Researcher: What is the starting design, and how does it sit? Here are the sequences.

The target, a Lar family restriction alleviation protein from Lachnospiraceae, or possibly one domain of it: MEKWLDNLKKISNGRKAGKCPFCNGVNTDYKCTIVVPESRLGYMNIWCNDCKKAFHVSRMQVPEDMKTDGEIPKDIKY

The starting nanobody: QVQLVESGGGLVQAGGSLRLSCAASRRIFDYLNMAWFRQAPGKEREFVAKISYNGGSTTYGDSVKGRFTISRDNAEYLVYLQMDSLKPEDTAVYYCAASWLFGTSTDEEFFAYWGQGTQVTVSS

Structure prediction before any mutation:
């Protein structure tokens, strides 16, 4: 959990996932999923494509400009 | 995971004051908007006060505005609710809650983490 906190700040400030806190690679990504369209209640996943580690942010308000397209890899580990 | 622990509740006379505290995880605290909600017996839980993750913004429920003050101590990972001019209607279980830095809403649906609550009883 706490290793991904700096990446969340990078997403909040610049919409980029940043370096993986485990392997230091840059092959990272994030995706938001809107569950309630009217309020934009949803969640976010952030992951590393190299080492497959991931983090889940639940019960967030999804900002209008955050990424909602694409697929969350099936083999990521939280 | 994320733990929120309230303290400072108790019995107080009308017109009196009380300060509630909420302790959070050290590092995660800086990424959380912090809030207080309360629930009186037989009533729905209601929003009391919120302070943004960086301390730059505060919001208060209409029933407590001017009487309650929310603050945070980022060095100690604490959130406070200073309650002044207390009324019997303020009697409730008070909950500390946290939402991620990505939004500003005070709706409880956006608060991912909740404490167990602390009882405040205001006698007339």
């Amino acid at each position: 959990m706490e290793k991904w906190l700096d990446n969340l700040k990078k997403i909040s400030n610049g919409r980029k996932a940043g370096k993986c806190p485990f392997c230091n690679g840059v092959n990272t990504d994030y995706k938001c999923t809107i569950v309630v369209p009217e309020s934009r209640l949803g969640y976010m996943n952030i992951w590393c494509n190299d080492c497959k580690k991931a983090f889940h942010v639940s019960r967030m308000q999804v900002p209008e400009d955050m990424k909602t397209d694409g697929e969350i890899p099936k083999d990521i580990k939280y | 995971q994320v733990q929120l622990v309230e303290s400072g509740g108790g019995l107080v006379q009308a017109g009196g004051s009380l300060r509630l505290s909420c302790a959070a995880s050290r590092r995660i605290f800086d990424y959380l908007n912090m809030a207080w909600f309360r629930q009186a017996p037989g009533k729905e839980r209601e929003f009391v006060a919120k302070i943004s993750y960086n301390g730059g913004s505060t919001t208060y429920g209409d029933s407590v505005k001017g009487r309650f003050t929310i603050s945070r101590d980022n060095a100690e990972y604490l959130v406070y609710l200073q309650m002044d001019s207390l009324k019997p209607e303020d009697t409730a279980v008070y909950y500390c809650a946290a939402s991620w830095l990505f939004g500003t809403s005070t709706d409880e649906e956006f608060f991912a983490y909740w404490g167990q609550g602390t009882q405040v009883t205001v006698s007339s």

Modeller: Every structure and outcome here comes from computation, with nothing measured experimentally. Numbering runs sequentially along each chain, without an antibody scheme. The binder's CDR1 lies along the target's N-terminal residues and the helix bearing Leu5 and Lys9. Its CDR3 reaches from that helix across to the target strand running from Val57 to Gln61.

Researcher: Take p.Trp100Gln first. In the binder's CDR3, Trp100 rests against target Leu8, Phe55 and Val57.

Modeller: Predicted affinity is far lower, and the variant cannot be placed reliably. A smaller, polar glutamine probably fails to cover the hydrophobic patch where helix meets strand.

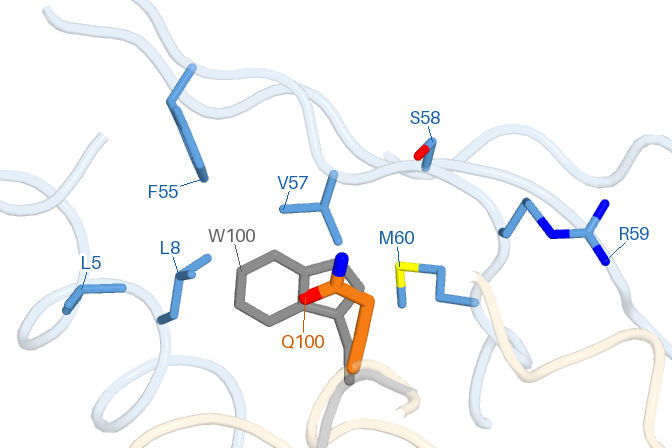
The p.Trp100Gln site near target Leu8, Phe55 and Val57, with the old side chain gray, the new one orange and target residues blue. The close-ups each come from a single predicted structure, whose polar contacts are dashed; only those that persist from model to model count as bonds in the text.

Researcher: Next door, binder Leu101 leans on Ser12 of the target helix. What about p.Leu101Val?

Modeller: That swap is predicted to impair binding severely. Valine only grazes Ser12, while binder Ile28 picks up target Met1. Shorter reach or branching near the backbone may matter, but the contacts hardly explain so large a drop.

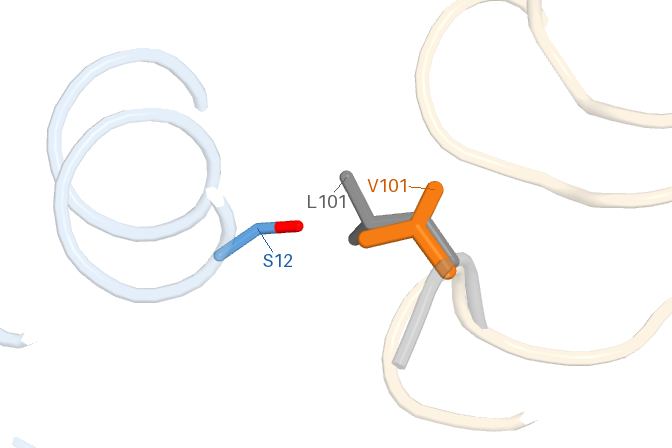
The p.Leu101Val swap beside target Ser12.

Researcher: And p.Phe102Ile? Binder Phe102 nestles among target Leu8, Ile11, Ser12, Met44, Met60, Pro63 and Met66.

Modeller: It is inferior by the score. Isoleucine misses Ile11 and Met44, binder Leu101 leaves Ser12, and binder Thr104 and Ser105 lose their backbone hydrogen bonds to target Gln61. The aromatic ring seems to fill this largely hydrophobic pocket better.

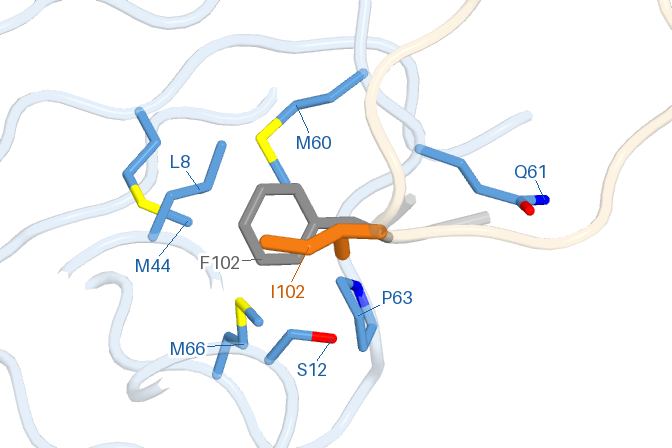
The p.Phe102Ile swap among target Leu8, Ser12, Met44, Met60, Pro63 and Met66.

Researcher: Further along CDR3, Phe110 covers target Ser39, Leu41, Met60 and Gln61. How does p.Phe110Ala fare?

Modeller: It is expected to reduce affinity. Alanine merely brushes target Leu41 and Arg59, so the loss probably reflects nonpolar surface left uncovered.

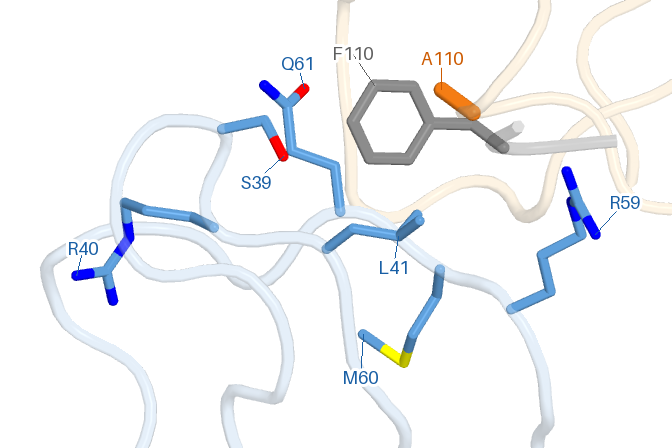
The p.Phe110Ala swap near target Ser39, Leu41, Arg59, Met60 and Gln61.

Researcher: Consider p.Tyr31Arg/p.Phe111Trp. Tyr31 in CDR1 touches target Leu5 and Lys9 and hydrogen-bonds to Asp6, while Phe111 in CDR3 skims target Arg59.

Modeller: The pair is far inferior by the score, with no dependable binding arrangement. Arginine might be repelled by Lys9, or tryptophan might crowd the loop, but their effects cannot be separated.

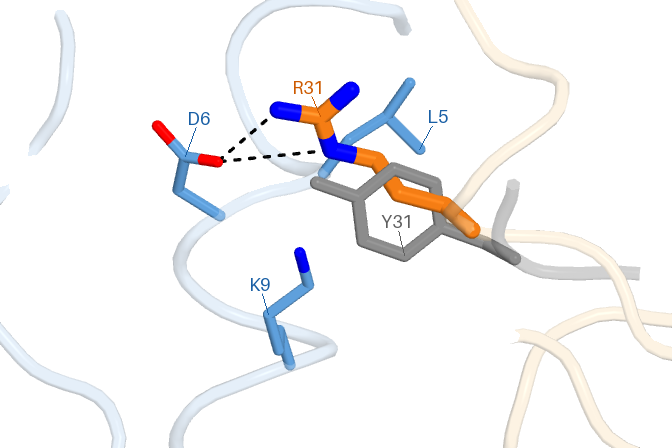
The p.Tyr31Arg site with target Leu5, Asp6 and Lys9.

Researcher: What of p.Gly103Trp/p.Phe110Ala? Binder Gly103 makes slight contact with target Gln61, and Phe110 again loses the ring that covers target Leu41 and Met60.

Modeller: Predicted affinity falls steeply, and the placement becomes uncertain. The alanine swap alone does less harm, which suggests tryptophan adds a penalty, perhaps through crowding near Gln61.

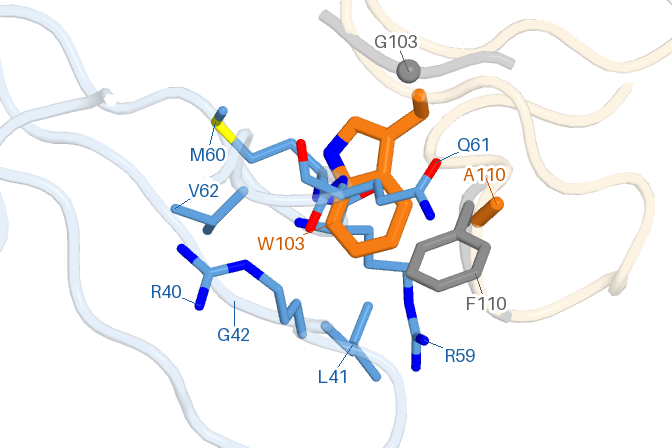
The p.Gly103Trp/p.Phe110Ala variant laid onto the earlier design's pose, near target Leu41, Met60, Gln61 and Val62.

Researcher: Now p.Glu109Asn/p.Phe111Gly. Binder Glu109 hydrogen-bonds to target Ser39, touches Leu41 and bonds through its backbone to Arg59, the residue that binder Phe111 skims.

Modeller: Together they are predicted to impair binding. Asparagine touches Ser39 and Leu41 without either hydrogen bond, and glycine makes no lasting contact. The binder's backbone bonds to target Gln61 go, as does Phe110's contact with Ser39. Binder Leu101 gains target Lys9 and binder Ala112 gains a backbone bond to Arg59, apparently without compensating. The loop may loosen, though neither swap can be singled out.

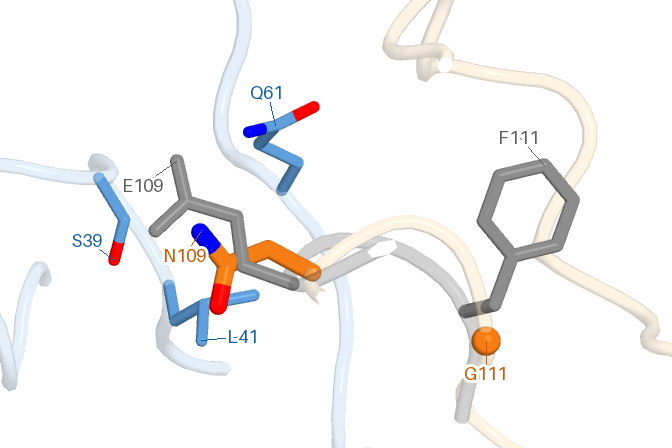
The p.Glu109Asn/p.Phe111Gly swaps, with the old binder laid onto the new pose, near target Ser39, Leu41 and Gln61.

Researcher: And p.Glu109Leu alone, replacing that same partner of target Ser39, Leu41 and Arg59?

Modeller: Predicted affinity is essentially unchanged, so the starting sequence remains the working design. Leucine keeps the Leu41 contact and the backbone bond to Arg59. The Ser39 bond disappears, along with the backbone bonds from binder Thr104 and Ser105 to target Gln61. Either those bonds contribute modestly or nonpolar contact offsets them.

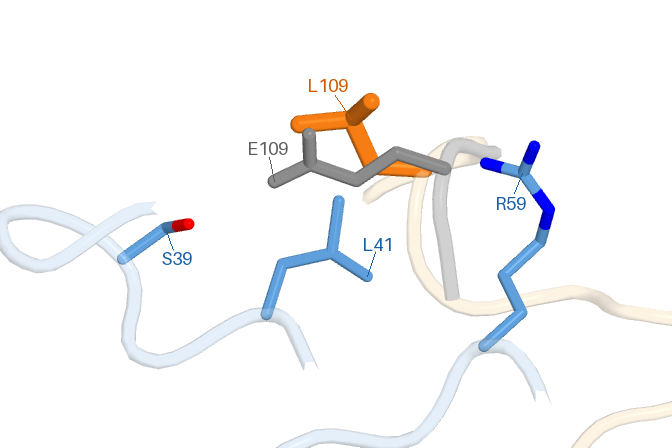
The p.Glu109Leu swap beside target Ser39, Leu41 and Arg59.

Researcher: What about p.Glu109Ser/p.Phe110Tyr? Both original binder residues contact target Ser39 and Leu41.

Modeller: This variant is inferior by the score. Serine retains only the backbone bond to target Arg59. Tyrosine still covers target Leu41, Met60 and Gln61, and hydrogen-bonds to the Ser39 backbone. Serine's short reach or the cost of burying a hydroxyl could be responsible.

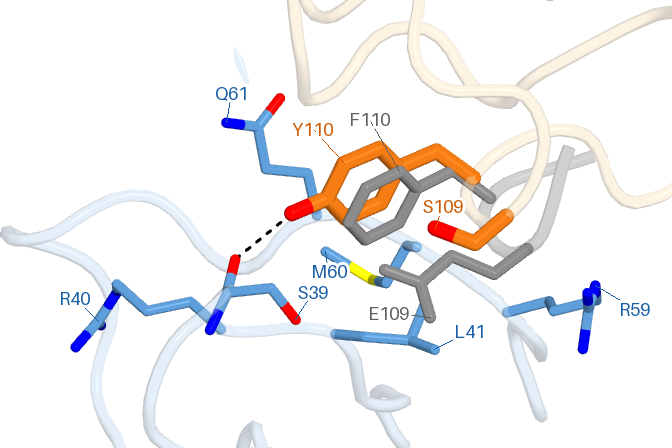
The p.Glu109Ser/p.Phe110Tyr swaps near target Ser39, Leu41, Arg59, Met60 and Gln61.

Researcher: In CDR1, Ile28 rests on target Leu5. What does p.Ile28Tyr do?

Modeller: It is predicted to improve binding, and it enters the working design. Tyrosine keeps Leu5 and extends to target Glu2 and Phe55. Binder Tyr53 and Leu101 also meet target Lys9, although binder Glu109 leaves Leu41. The larger ring probably helps by bridging the helix and the neighbouring strand.

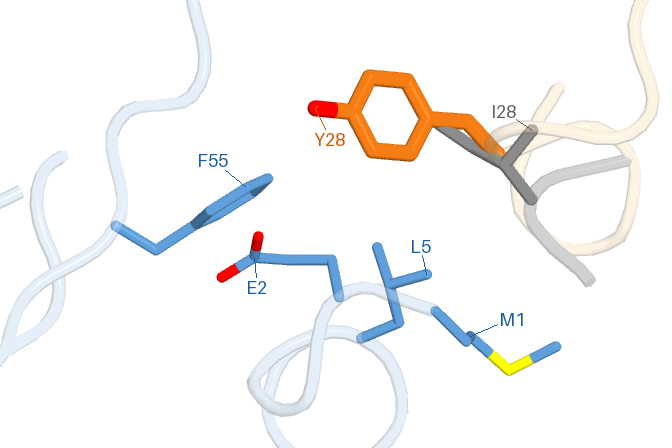
The p.Ile28Tyr swap with target Met1, Glu2, Leu5 and Phe55.

Researcher: On that background, how about p.Ala112Glu? Binder Ala112 lies against target Arg59.

Modeller: Predicted affinity is lower. Glutamate touches Arg59 without a salt bridge and hydrogen-bonds to target Ser58, while binder Trp100 gains target Leu5. However, binder Tyr28, Leu101 and Phe102 lose target Phe55, Ser12 and Pro63, respectively. The new polar contact may come at the cost of a snug fit elsewhere.

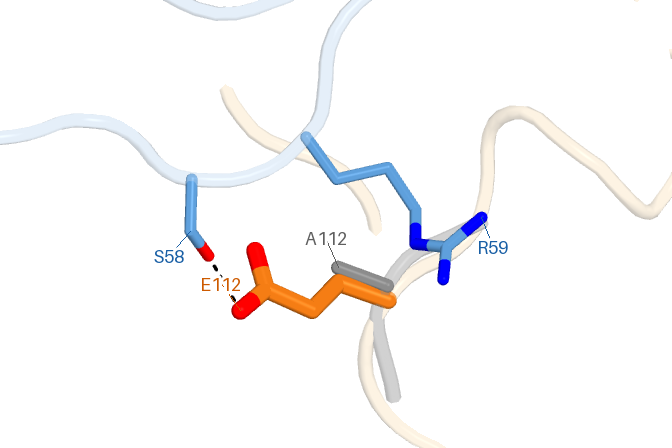
The p.Ala112Glu swap next to target Ser58 and Arg59.

Researcher: What happens with p.Tyr31Val, replacing the binder tyrosine that touches target Leu5 and Lys9 and bonds to Asp6?

Modeller: It is superior by the score and joins Tyr28 in the working design. Valine keeps Leu5 and Lys9 but gives up the Asp6 bond. Binder Tyr28 now reaches target Trp4 and Leu8 and hydrogen-bonds to the Trp4 backbone. Binder Tyr53 and Leu101 release Lys9, and Ala112 releases target Arg59. A smaller neighbour plausibly lets Tyr28 settle closer to the helix.

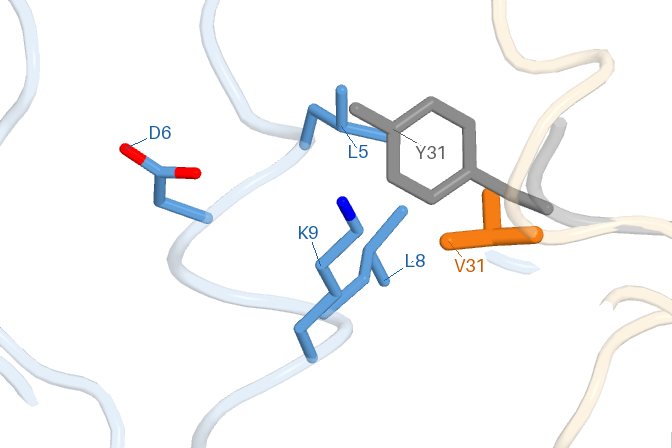
The p.Tyr31Val swap along target Leu5, Asp6, Leu8 and Lys9.

Researcher: That leaves Tyr53, in CDR2, without a consistent target partner. And p.Tyr53Trp?

Modeller: The variant is comparable by the score, so tyrosine stays. Tryptophan reaches target Lys9, binder Arg27 forms a salt bridge with target Glu2, and binder Leu101 meets target Leu8. Binder Tyr28 loses its hold on target Trp4, and Glu109 is off target Leu41, so gains and losses may cancel.

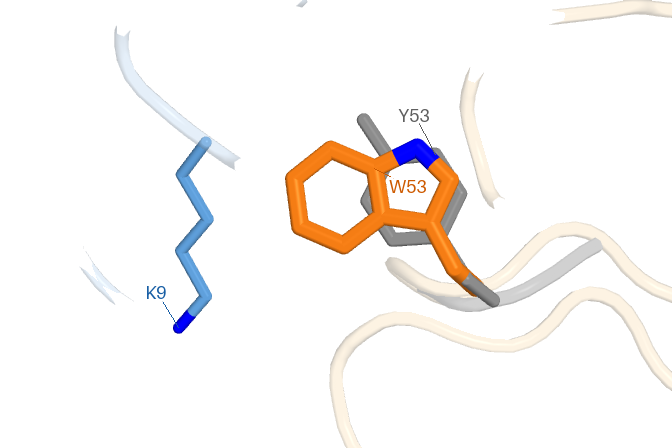
The p.Tyr53Trp swap near target Lys9.

Researcher: Take p.Trp100Arg/p.Phe110Trp. Binder Trp100 covers target Leu8, Phe55 and Val57, here also bonding to the Ser58 backbone. Phe110 covers target Ser39, Leu41, Met60 and Gln61.

Modeller: These swaps are expected to reduce affinity sharply, and no trustworthy complex emerges. A charge on the hydrophobic patch is a likely cause, consistent with the glutamine variant, but the bulkier ring at 110 may contribute.

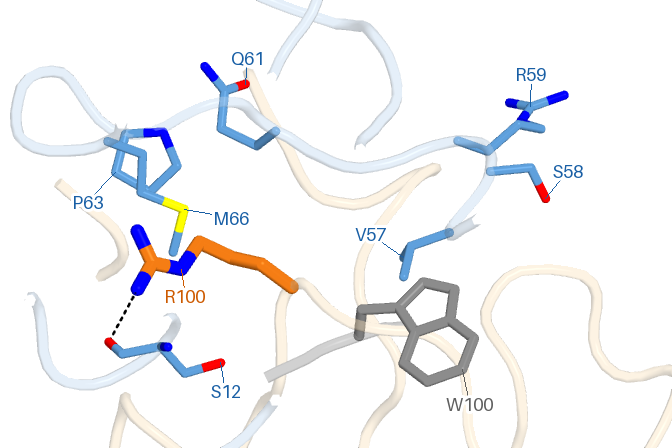
The p.Trp100Arg site with target Ser12, Val57, Ser58, Arg59 and Gln61.

Researcher: What about p.Arg26Gly/p.Gly103Thr? Binder Arg26 in CDR1 grazes target Met1 and Glu2, and Gly103 grazes target Gln61.

Modeller: The pair is expected to enhance affinity, and both swaps pass into the working design. Gly26 only brushes Glu2. Thr103 lies against Gln61 and hydrogen-bonds to its backbone, while binder Thr104 adds another bond to Gln61. A small hydroxyl-bearing side chain plausibly suits this strand edge, though the benefit cannot be assigned to either swap alone.

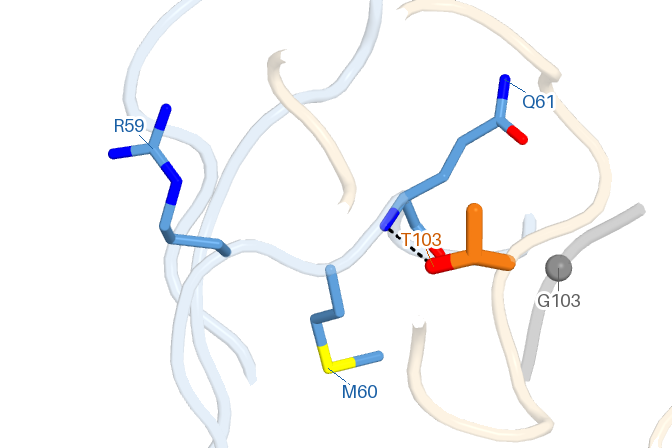
The p.Gly103Thr site beside target Arg59, Met60 and Gln61.

Researcher: And p.Trp100Ile/p.Phe110Ser? That replaces the binder rings over target Leu8, Phe55 and Val57, and over target Leu41 and Met60.

Modeller: Predicted affinity is much lower, and the binder's position is unresolved. Both side chains shrink, probably exposing both hydrophobic patches. Whether isoleucine alone would be tolerated remains open.

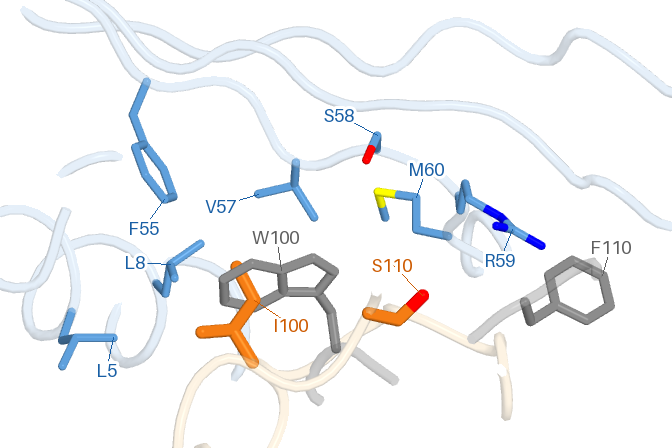
The p.Trp100Ile/p.Phe110Ser swaps near target Leu8, Phe55, Val57, Arg59 and Met60.

Researcher: Which design comes out best overall?

Modeller: The one carrying p.Arg26Gly/p.Ile28Tyr/p.Tyr31Val/p.Gly103Thr. It is far superior to the start by the score, and its interface is predicted with confidence.

Its sequence: QVQLVESGGGLVQAGGSLRLSCAASGRYFDVLNMAWFRQAPGKEREFVAKISYNGGSTTYGDSVKGRFTISRDNAEYLVYLQMDSLKPEDTAVYYCAASWLFTTSTDEEFFAYWGQGTQVTVSS

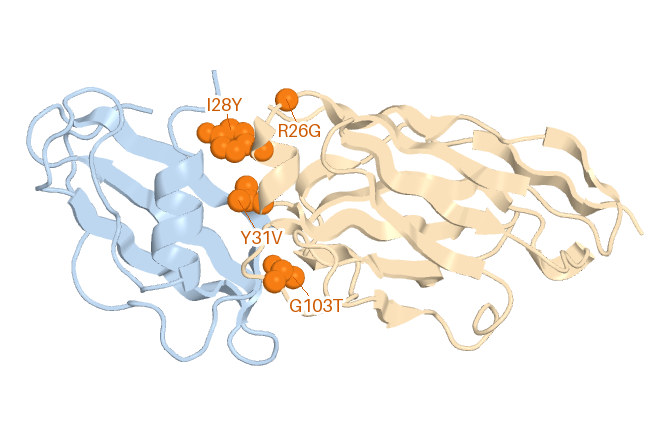
The whole final complex, with the target pale blue, the binder pale orange and side chains that differ from the start as orange spheres.

Researcher: So what does this target want from a binder?

Modeller: The predictions favor aromatic CDR3 side chains on its hydrophobic surfaces: Trp100 over target Leu8, Phe55 and Val57, Phe102 in the pocket lined by Ile11, Met44 and Met60, and Phe110 over Leu41. They also favor leucine at binder position 101, beside target Ser12. In CDR1, they prefer Tyr28 spanning the target helix and Phe55, with a compact valine at 31. Around target Gln61, they favor hydrogen bonding from small polar binder residues at 103 to 105, although Thr103 is supported only together with Gly26. Binder position 109 tolerates leucine, and 53 tolerates tryptophan.

The predictions argue against smaller replacements at binder positions 100, 101, 102 and 110, glutamate at 112 and, less certainly, charge at 100 or great bulk at 103. An added hydrogen bond does not appear to be worth disturbing the hydrophobic fit.